Designing a minibinder against an Acinetobacter decarboxylase

An arginine, offering both a positive charge and hydrogen-bond donors, stands out in our site on 2-oxo-4-hydroxy-4-carboxy-5-ureidoimidazoline decarboxylase from Acinetobacter. All structures and outcomes here are computed rather than measured.

Target sequence: MQLTVFNHSSSTEIQDVLIRCVNIPSWVKAIDKMRPYKSKEALLDFAKTLAQNWTWQEILGALNEHPKIGEKPKTENSYSNKEQEKISTKSQDKIALVQANMAYENKFGFIFLIKAMGLSTSQVLTEIELRLENNLDTEKKCVHEQLMLITLLRLEQEIV

Starting binder: NYEIYVYELKGYDEKEMKRRVKRLRDEGKLKEGVYVAFIYKDEYGNLFIVTLSAEEAEEFLASQ

Predicted starting complex, target first:
């Protein structure tokens, strides 16, 4: 939407837009209340400043409200092996990614979060493996940063 | 040892996910030690990985 539309739309419409960026009601309400914004940059800067001050409880609430949904088959690949081997190189990367994600969730007790725009499956896998080595406090900071990046990306794409 | 069934989706699709889980259950594959995983991207290109134990997958099928 245009910034002028964002600034003059109803609170109901704007809060619906903002909740899709992140389900943190305090952030949504603060951005709504400070309308109008002089520029897209002013909006994003204010949104970022608020996001930097999120508590872990607010972040955890957003992670738990994130739509939980998951992925494609491990079936026996007994007979089209050579053509499926080319496809299964890609499938093996996906299996490795799922296994790393399971290890991550078991270690930390929350979902793995990454801004994956522009990243390959291999790059995401490398990132999970690096972050698996973090202690809990370090990983909470990483999650905070990733949720902030994802949120600001979503907000930027909503405003023309 | 565990088995993982991995499905890649074009986006969030709860009906397709339930269909996949139901098929595994109907085939007798949804046993203890089995996991079902879904990989998808949202409309912004952010990657999500959801992994369900067999028990969580049964609960997912039962949910509305």
């Amino acid at each position: 939407m245009q910034l002028t539309v964002f600034n003059h739309s109803s609170s109901t419409e704007i809060q619906d837009v903002l909740i899709r960026c992140v389900n943190i009601p305090s952030w949504v309400k603060a951005i709504d209340k400070m309308r109008p914004y002089k520029s897209k940059e002013a909006l994003l800067d204010f949104a970022k400043t608020l996001a930097q001050n999120w508590t872990w409880q607010e972040i955890l609430g957003a992670l738990n409200e994130h739509p939980k949904i998951g992925e494609k088959p491990k079936t026996e690949n007994s007979y089209s092996n050579k053509e499926q081997e080319k496809i299964s190189t890609k499938s093996q990367d996906k299996i490795a990614l799922v296994q790393a994600n399971m290890a991550y969730e078991n270690k930390f007790g929350f979902i793995f979060l990454i801004k994956a725009m522009g990243l390959s499956t291999s790059q995401v896998l490398t990132e999970i493996e690096l972050r698996l080595e973090n202690n809990l406090d370090t990983e909470k900071k990483c999650v905070h940063e990733q949720l902030m990046l994802i949120t600001l990306l979503r907000l930027e794409q909503e405003i023309v | 040892n565990y088995e993982i069934y991995v499905y890649e989706l074009k986006g969030y699709d709860e009906k397709e996910m339930k269909r996949r889980v139901k098929r595994l259950r109907d085939e007798g594959k949804l046993k203890e030690g089995v996991y079902v995983a879904f990989i998808y991207k949202d409309e912004y290109g952010n990657l999500f990985i959801v992994t369900l134990s067999a028990e969580e997958a049964e609960e997912f099928l039962a949910s509305q």

The binder has 64 residues, and every target residue we discuss is numbered higher than that. Initially, the arginine, Arg154, forms a salt bridge with binder Asp42, while the binder's three strands meet the target helix carrying Lys94, Leu97 and Val98.

Round 1. Binder Val6, on the first strand, touches target Val98, and Val50, on the third, touches Lys68 and Ile69. Verdict on V6A+V50E? Prediction: beneficial, so both carry forward. The binder shifts, Ala6 meets Lys94, Glu50 keeps Ile69 and Ile4 reaches Gln99, although Glu8 loses its salt bridge to Lys94. The smaller alanine may let the sheet settle better, but the two mutations are not tested apart.

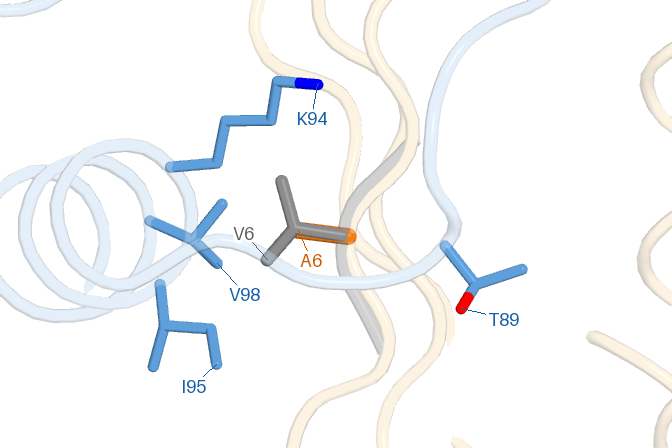
V6A near target Lys94, Ile95 and Val98, with the old binder laid onto the new pose, the old side chain gray, the new one orange and target residues blue. Throughout, dashed lines are the polar contacts of just the one model drawn; the text follows the consensus of the predictions, so the two can differ.

Round 2. Binder Ile49, on the third strand, rests against target Leu97 and Asn101, while Glu3 and Lys15 have no lasting contact. Does E3V+K15F+I49W weaken or strengthen the association? Prediction: weakens it greatly. No reliable bound arrangement emerges. Tryptophan may be too bulky here, though the other mutations could contribute.

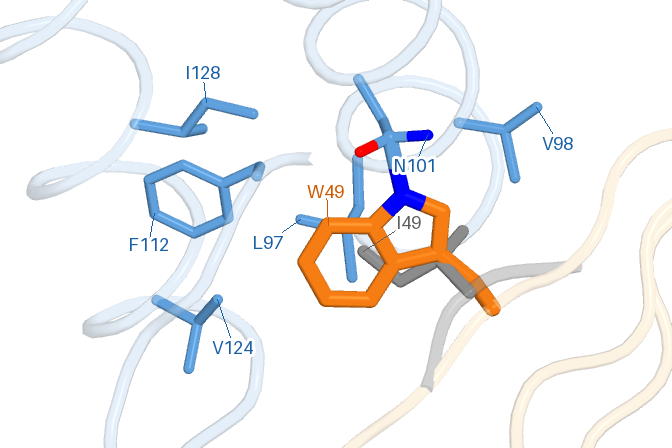
I49W with target Leu97, Val98, Asn101 and Phe112.

Round 3. Binder Phe38, on the second strand, lies against target Ile69. Is F38Q likely to gain or lose affinity? Prediction: likely to lose it. Gln38 still touches Ile69, and binder Tyr12 gains hydrogen bonds to that loop's backbone, but Leu47 leaves Val124. A polar amide probably suits isoleucine less well than a hydrophobic ring does.

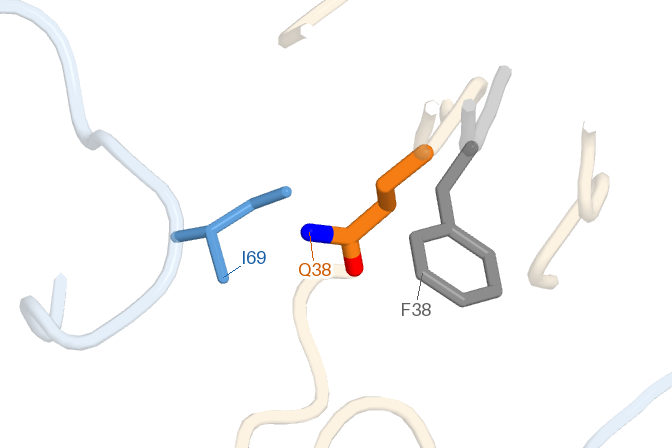
F38Q beside target Ile69.

Round 4. Binder Ala6 touches Lys94, second-strand Lys41 hydrogen-bonds to the target backbone at Ala116 and Leu119, and Glu3 has no steady partner. Verdict on E3K+A6I+K41E? Prediction: detrimental. Ile6 meets Ile95 and Val98 in a shifted pose, while neither Lys3 nor Glu41 engages the target. Added bulk at position 6 or the lost hydrogen bonds could be responsible.

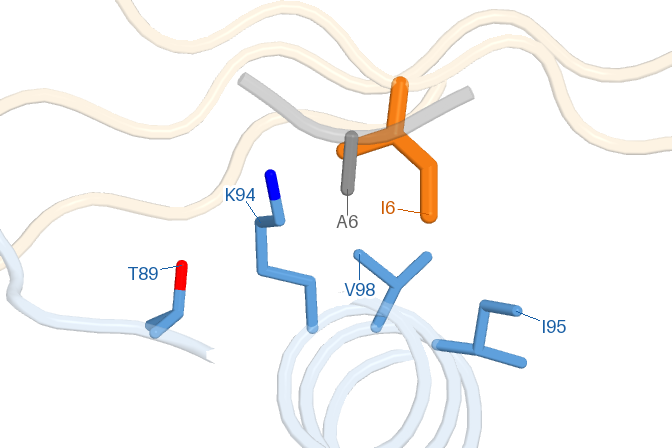
A6I with target Lys94, Ile95 and Val98.

Round 5. Binder Tyr44, in a loop, leans on target Arg154 and Gln157 and hydrogen-bonds to Glu158. Glu8 touches Ile87 and Lys94, and Arg20 has no regular contact. Does E8V+R20E+Y44H weaken or strengthen binding? Prediction: weakens it. The binder moves, Val8 keeps Lys94, and Glu20 forms a salt bridge with Lys86. His44 touches Arg154 and bonds to Gln157 instead of Glu158. Its smaller ring may cover this helix less well, but we cannot single it out.

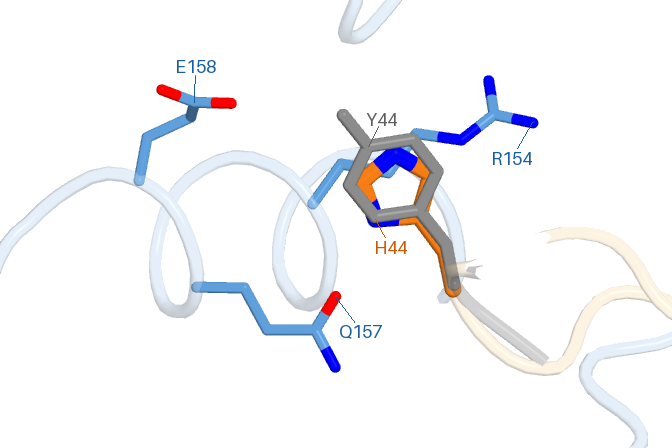
Y44H with target Arg154, Gln157 and Glu158.

Round 6. Arg20, on the binder's first helix, makes no steady target contact. Is R20I likely to gain or lose affinity? Prediction: likely neither, and Arg20 stays. Isoleucine also finds no partner, which probably explains the indifference.

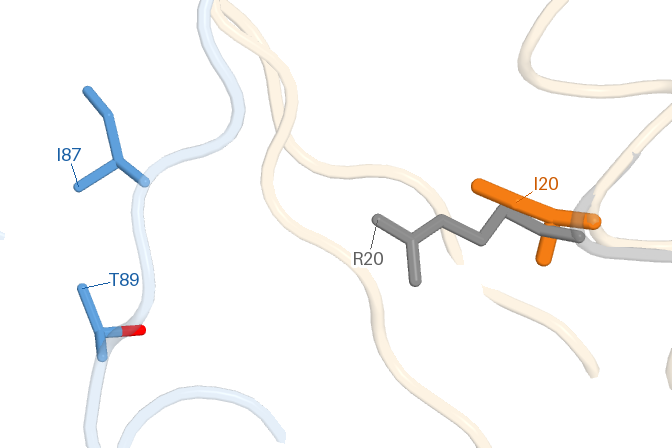
R20I with target Ile87 and Thr89.

Round 7. Binder Glu8, on the first strand, touches target Ile87 and Lys94. Verdict on E8D? Prediction: neutral, and Glu8 stays. The shorter aspartate only grazes Lys94, while Ile4 picks up Ile95. Glutamate's extra reach seems to matter little in this design.

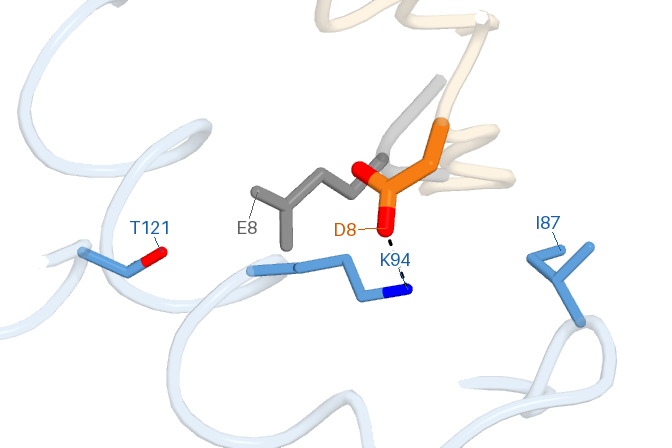
E8D with target Ile87, Lys94 and Thr121.

Round 8. Binder Ala6 meets target Lys94, and Ile49 meets Leu97 and Asn101 on the same helix. Does A6Y+I49T weaken or strengthen the association? Prediction: weakens it severely. The binder cannot be placed with confidence. Tyrosine may crowd the helix, threonine may offer too little hydrophobic surface, or both.

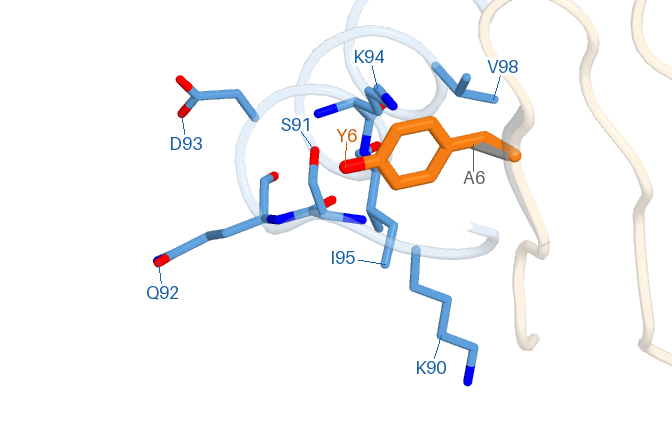
A6Y, laid onto the earlier design's pose, with target Ser91, Lys94, Ile95 and Val98.

Round 9. Beside binder Ile49, with its Leu97 and Asn101 contacts, Glu50 touches target Ile69. Is I49Y+E50Q likely to gain or lose affinity? Prediction: likely to lose a great deal. There is no dependable complex to inspect, so a poor fit for the aromatic ring remains a guess.

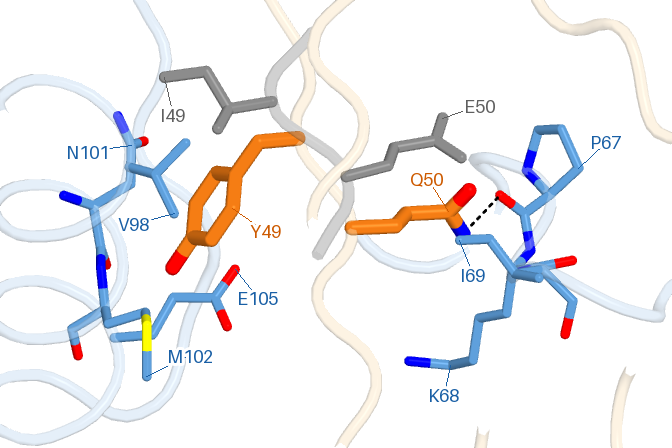
I49Y+E50Q with target Ile69, Val98, Asn101 and Met102.

Round 10. Binder Asn46, on the third strand, touches target Ile150, while Tyr7 only brushes Ser88 and Glu14 brushes Gly70. Verdict on Y7F+E14D+N46S? Prediction: beneficial, and all three join the best design so far. Ser46 hydrogen-bonds to Arg154, Phe7 still brushes Ser88, Asp14 has no lasting contact, and Phe60 reaches Gly70. The serine hydroxyl's new bond is a plausible cause, though it is not isolated.

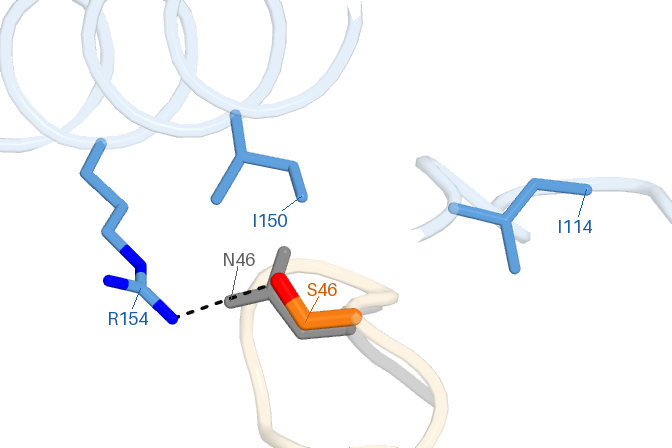
N46S with target Ile114, Ile150 and Arg154.

Round 11. Binder Tyr2 grazes target Gln99, while Lys41 lies against Ala116 and bonds to its backbone and that of Leu119. Does Y2L+K41L weaken or strengthen binding? Prediction: does neither, so the pair is set aside. In a shifted pose, Leu2 meets Met102, Leu41 meets Glu85 and Ile87, and Leu47 gains a backbone hydrogen bond with Ile114. These contacts may offset the lysine's lost bonds.

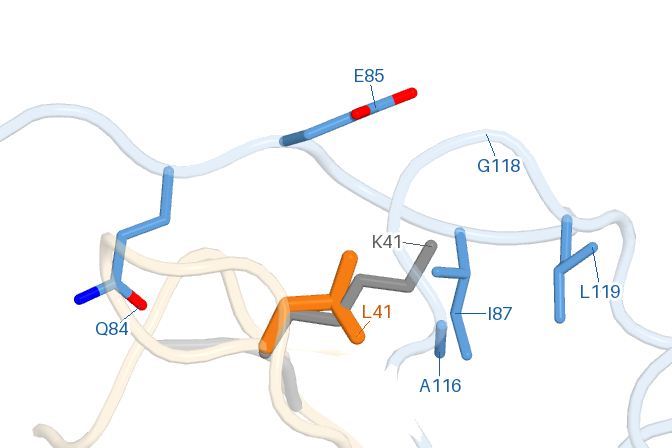
K41L with target Glu85, Ile87, Ala116 and Leu119.

Round 12. Binder Ser46 hydrogen-bonds to target Arg154. Is S46Q likely to gain or lose affinity? Prediction: likely to gain, and Gln46 carries forward. It keeps the bond and also rests on Leu113 and Ile150. Leu47 pairs its backbone with Ile114 but leaves Val124, Glu8 bonds to Thr121, and Tyr44 loses its bond to Glu158. Glutamine's length apparently allows packing and hydrogen bonding at once.

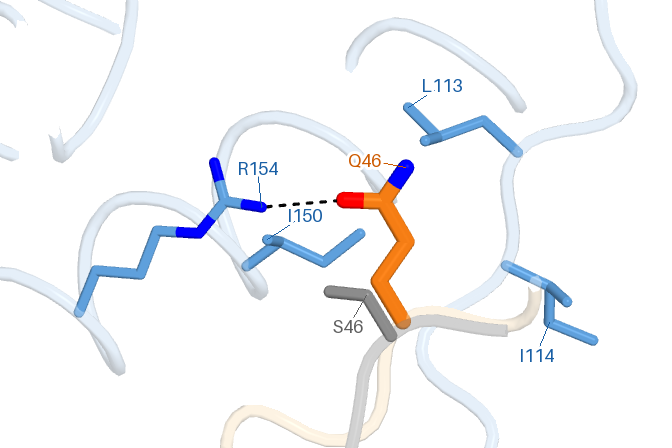
S46Q with target Leu113, Ile114, Ile150 and Arg154.

Round 13. Binder Ala6 touches target Lys94, loop residue Gly11 skims Tyr79, and third-strand Phe48 lies on His66. Verdict on A6I+G11K+F48M? Prediction: strongly detrimental. Ile6 adds Ile95 and Val98, Lys11 finds no partner, and Met48 only skims His66 and Lys72. The binder shifts, taking Ile39 off Leu97 and bringing Glu43 near the like-charged Glu158. Crowding, lost aromatic packing and repulsion could all contribute.

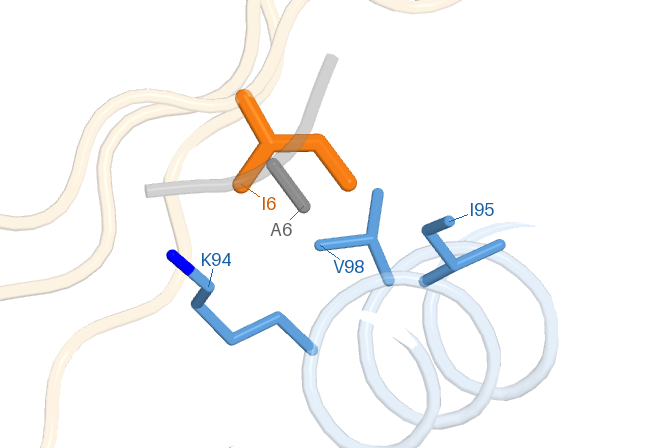
A6I beside target Lys94, Ile95 and Val98.

Round 14. Consider binder Ala6 alone, against target Lys94. Does A6T weaken or strengthen the association? Prediction: weakens it greatly. Thr6 touches Ile95 as well as Lys94, but the pose moves and Glu8 loses its bond to Thr121. This suggests that even a modest branched side chain disturbs the sheet's fit against the helix.

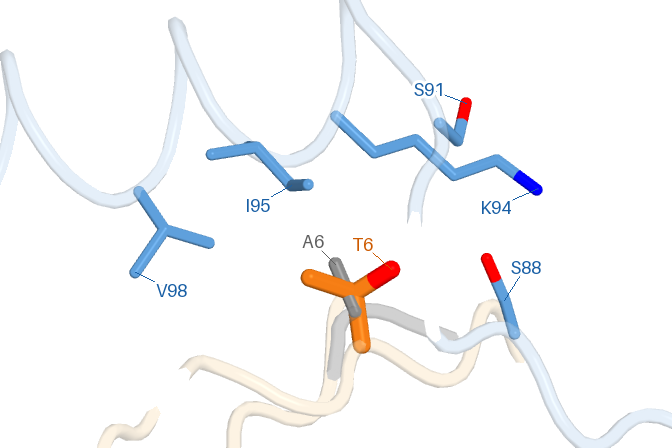
A6T with target Ser91, Lys94, Ile95 and Val98.

Round 15. Binder Ala6 touches Lys94, Glu8 now hydrogen-bonds to target Thr89 and Thr121, and Lys41 holds the backbone of Ala116 and Leu119. Is A6V+E8D+K41F likely to gain or lose affinity? Prediction: likely to lose heavily. Val6 adds Ile95 and Val98, Asp8 forms a salt bridge with Lys94, and Phe41 turns to Gln84 and Ile87. As the binder moves, Gly45 loses its backbone bond to Ala116. Branching at position 6 is again a suspect, alongside the lost hydrogen bonds.

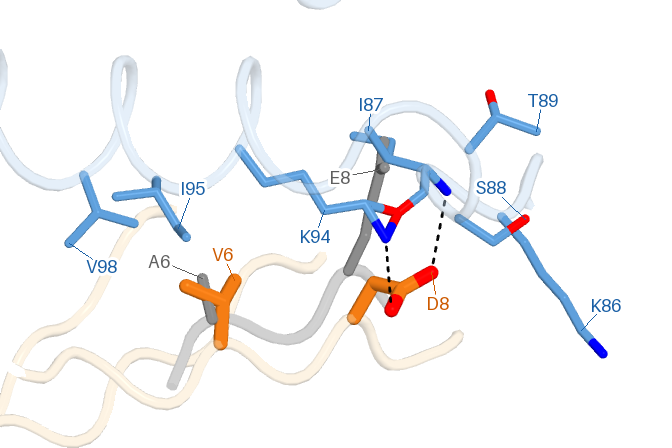
A6V+E8D with target Thr89, Lys94, Ile95 and Val98.

Round 16. Along the binder's third strand, Gln46 engages Leu113, Ile150 and Arg154, Leu47 engages Phe112 and Ile114, and Ile49 touches Leu97, Val98 and Asn101. Verdict on Q46L+L47Y+I49Y? Prediction: strongly detrimental. No convincing complex forms. Leucine's side chain cannot hydrogen-bond to Arg154, and two tyrosines may overfill the interface.

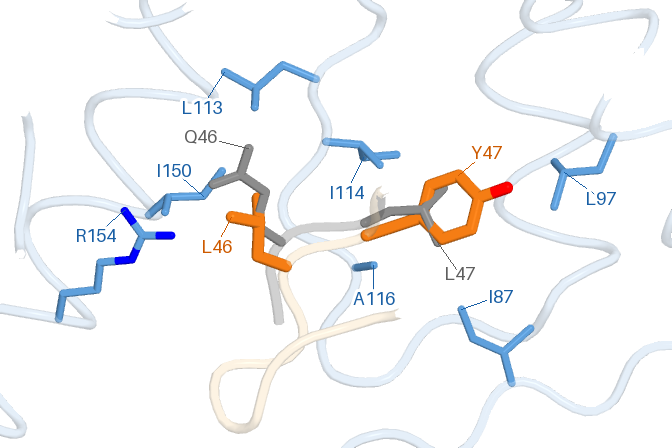
Q46L+L47Y with target Leu113, Ile114, Ile150 and Arg154.

Round 17. Binder Gln46 rests on target Leu113 and Ile150 and bonds to Arg154. Does Q46N weaken or strengthen binding? Prediction: weakens it sharply. Asn46 keeps only Ile150, and Leu47 loses its backbone bond with Ile114. One methylene shorter, the amide probably cannot align with the arginine.

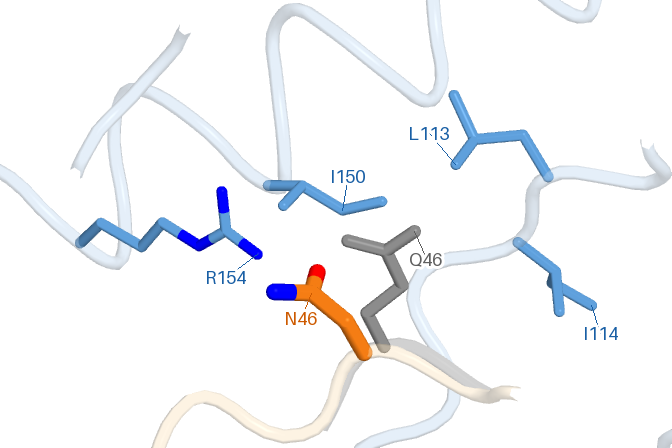
Q46N with target Leu113, Ile114, Ile150 and Arg154.

The overall best design comes from round 12 and carries V6A+Y7F+E14D+N46Q+V50E. Its interface is confidently modelled, and it is predicted to bind far better than the starting binder.

Final sequence: NYEIYAFELKGYDDKEMKRRVKRLRDEGKLKEGVYVAFIYKDEYGQLFIETLSAEEAEEFLASQ

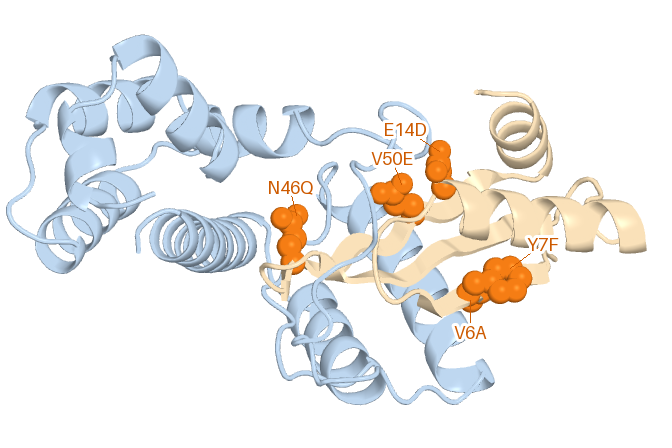
The final complex, with the target pale blue, the binder pale orange and side chains that differ from the start as orange spheres.

So what does this target want? The predictions favor a third strand that pairs with the target's backbone, Gly45 with Ala116 and Met117, and Leu47 with Ile114. At binder position 46 they favor glutamine, which bonds to Arg154 while covering Leu113 and Ile150. Asp42 and Tyr44 surround the same arginine. They favor a small alanine at position 6, hydrophobic Ile4, Ile39 and Ile49 around target Val98, and phenylalanine at position 38 against Ile69. Glu8 and Lys41 supply hydrogen bonds, though each is replaced in an earlier design without predicted cost.

The predictions argue against threonine at position 6, glutamine at 38 and asparagine at 46, each tested alone. Other larger residues at position 6 also look risky, as does replacing Ile49: every variant without that isoleucine lacks a reliable pose, although each carries other mutations too.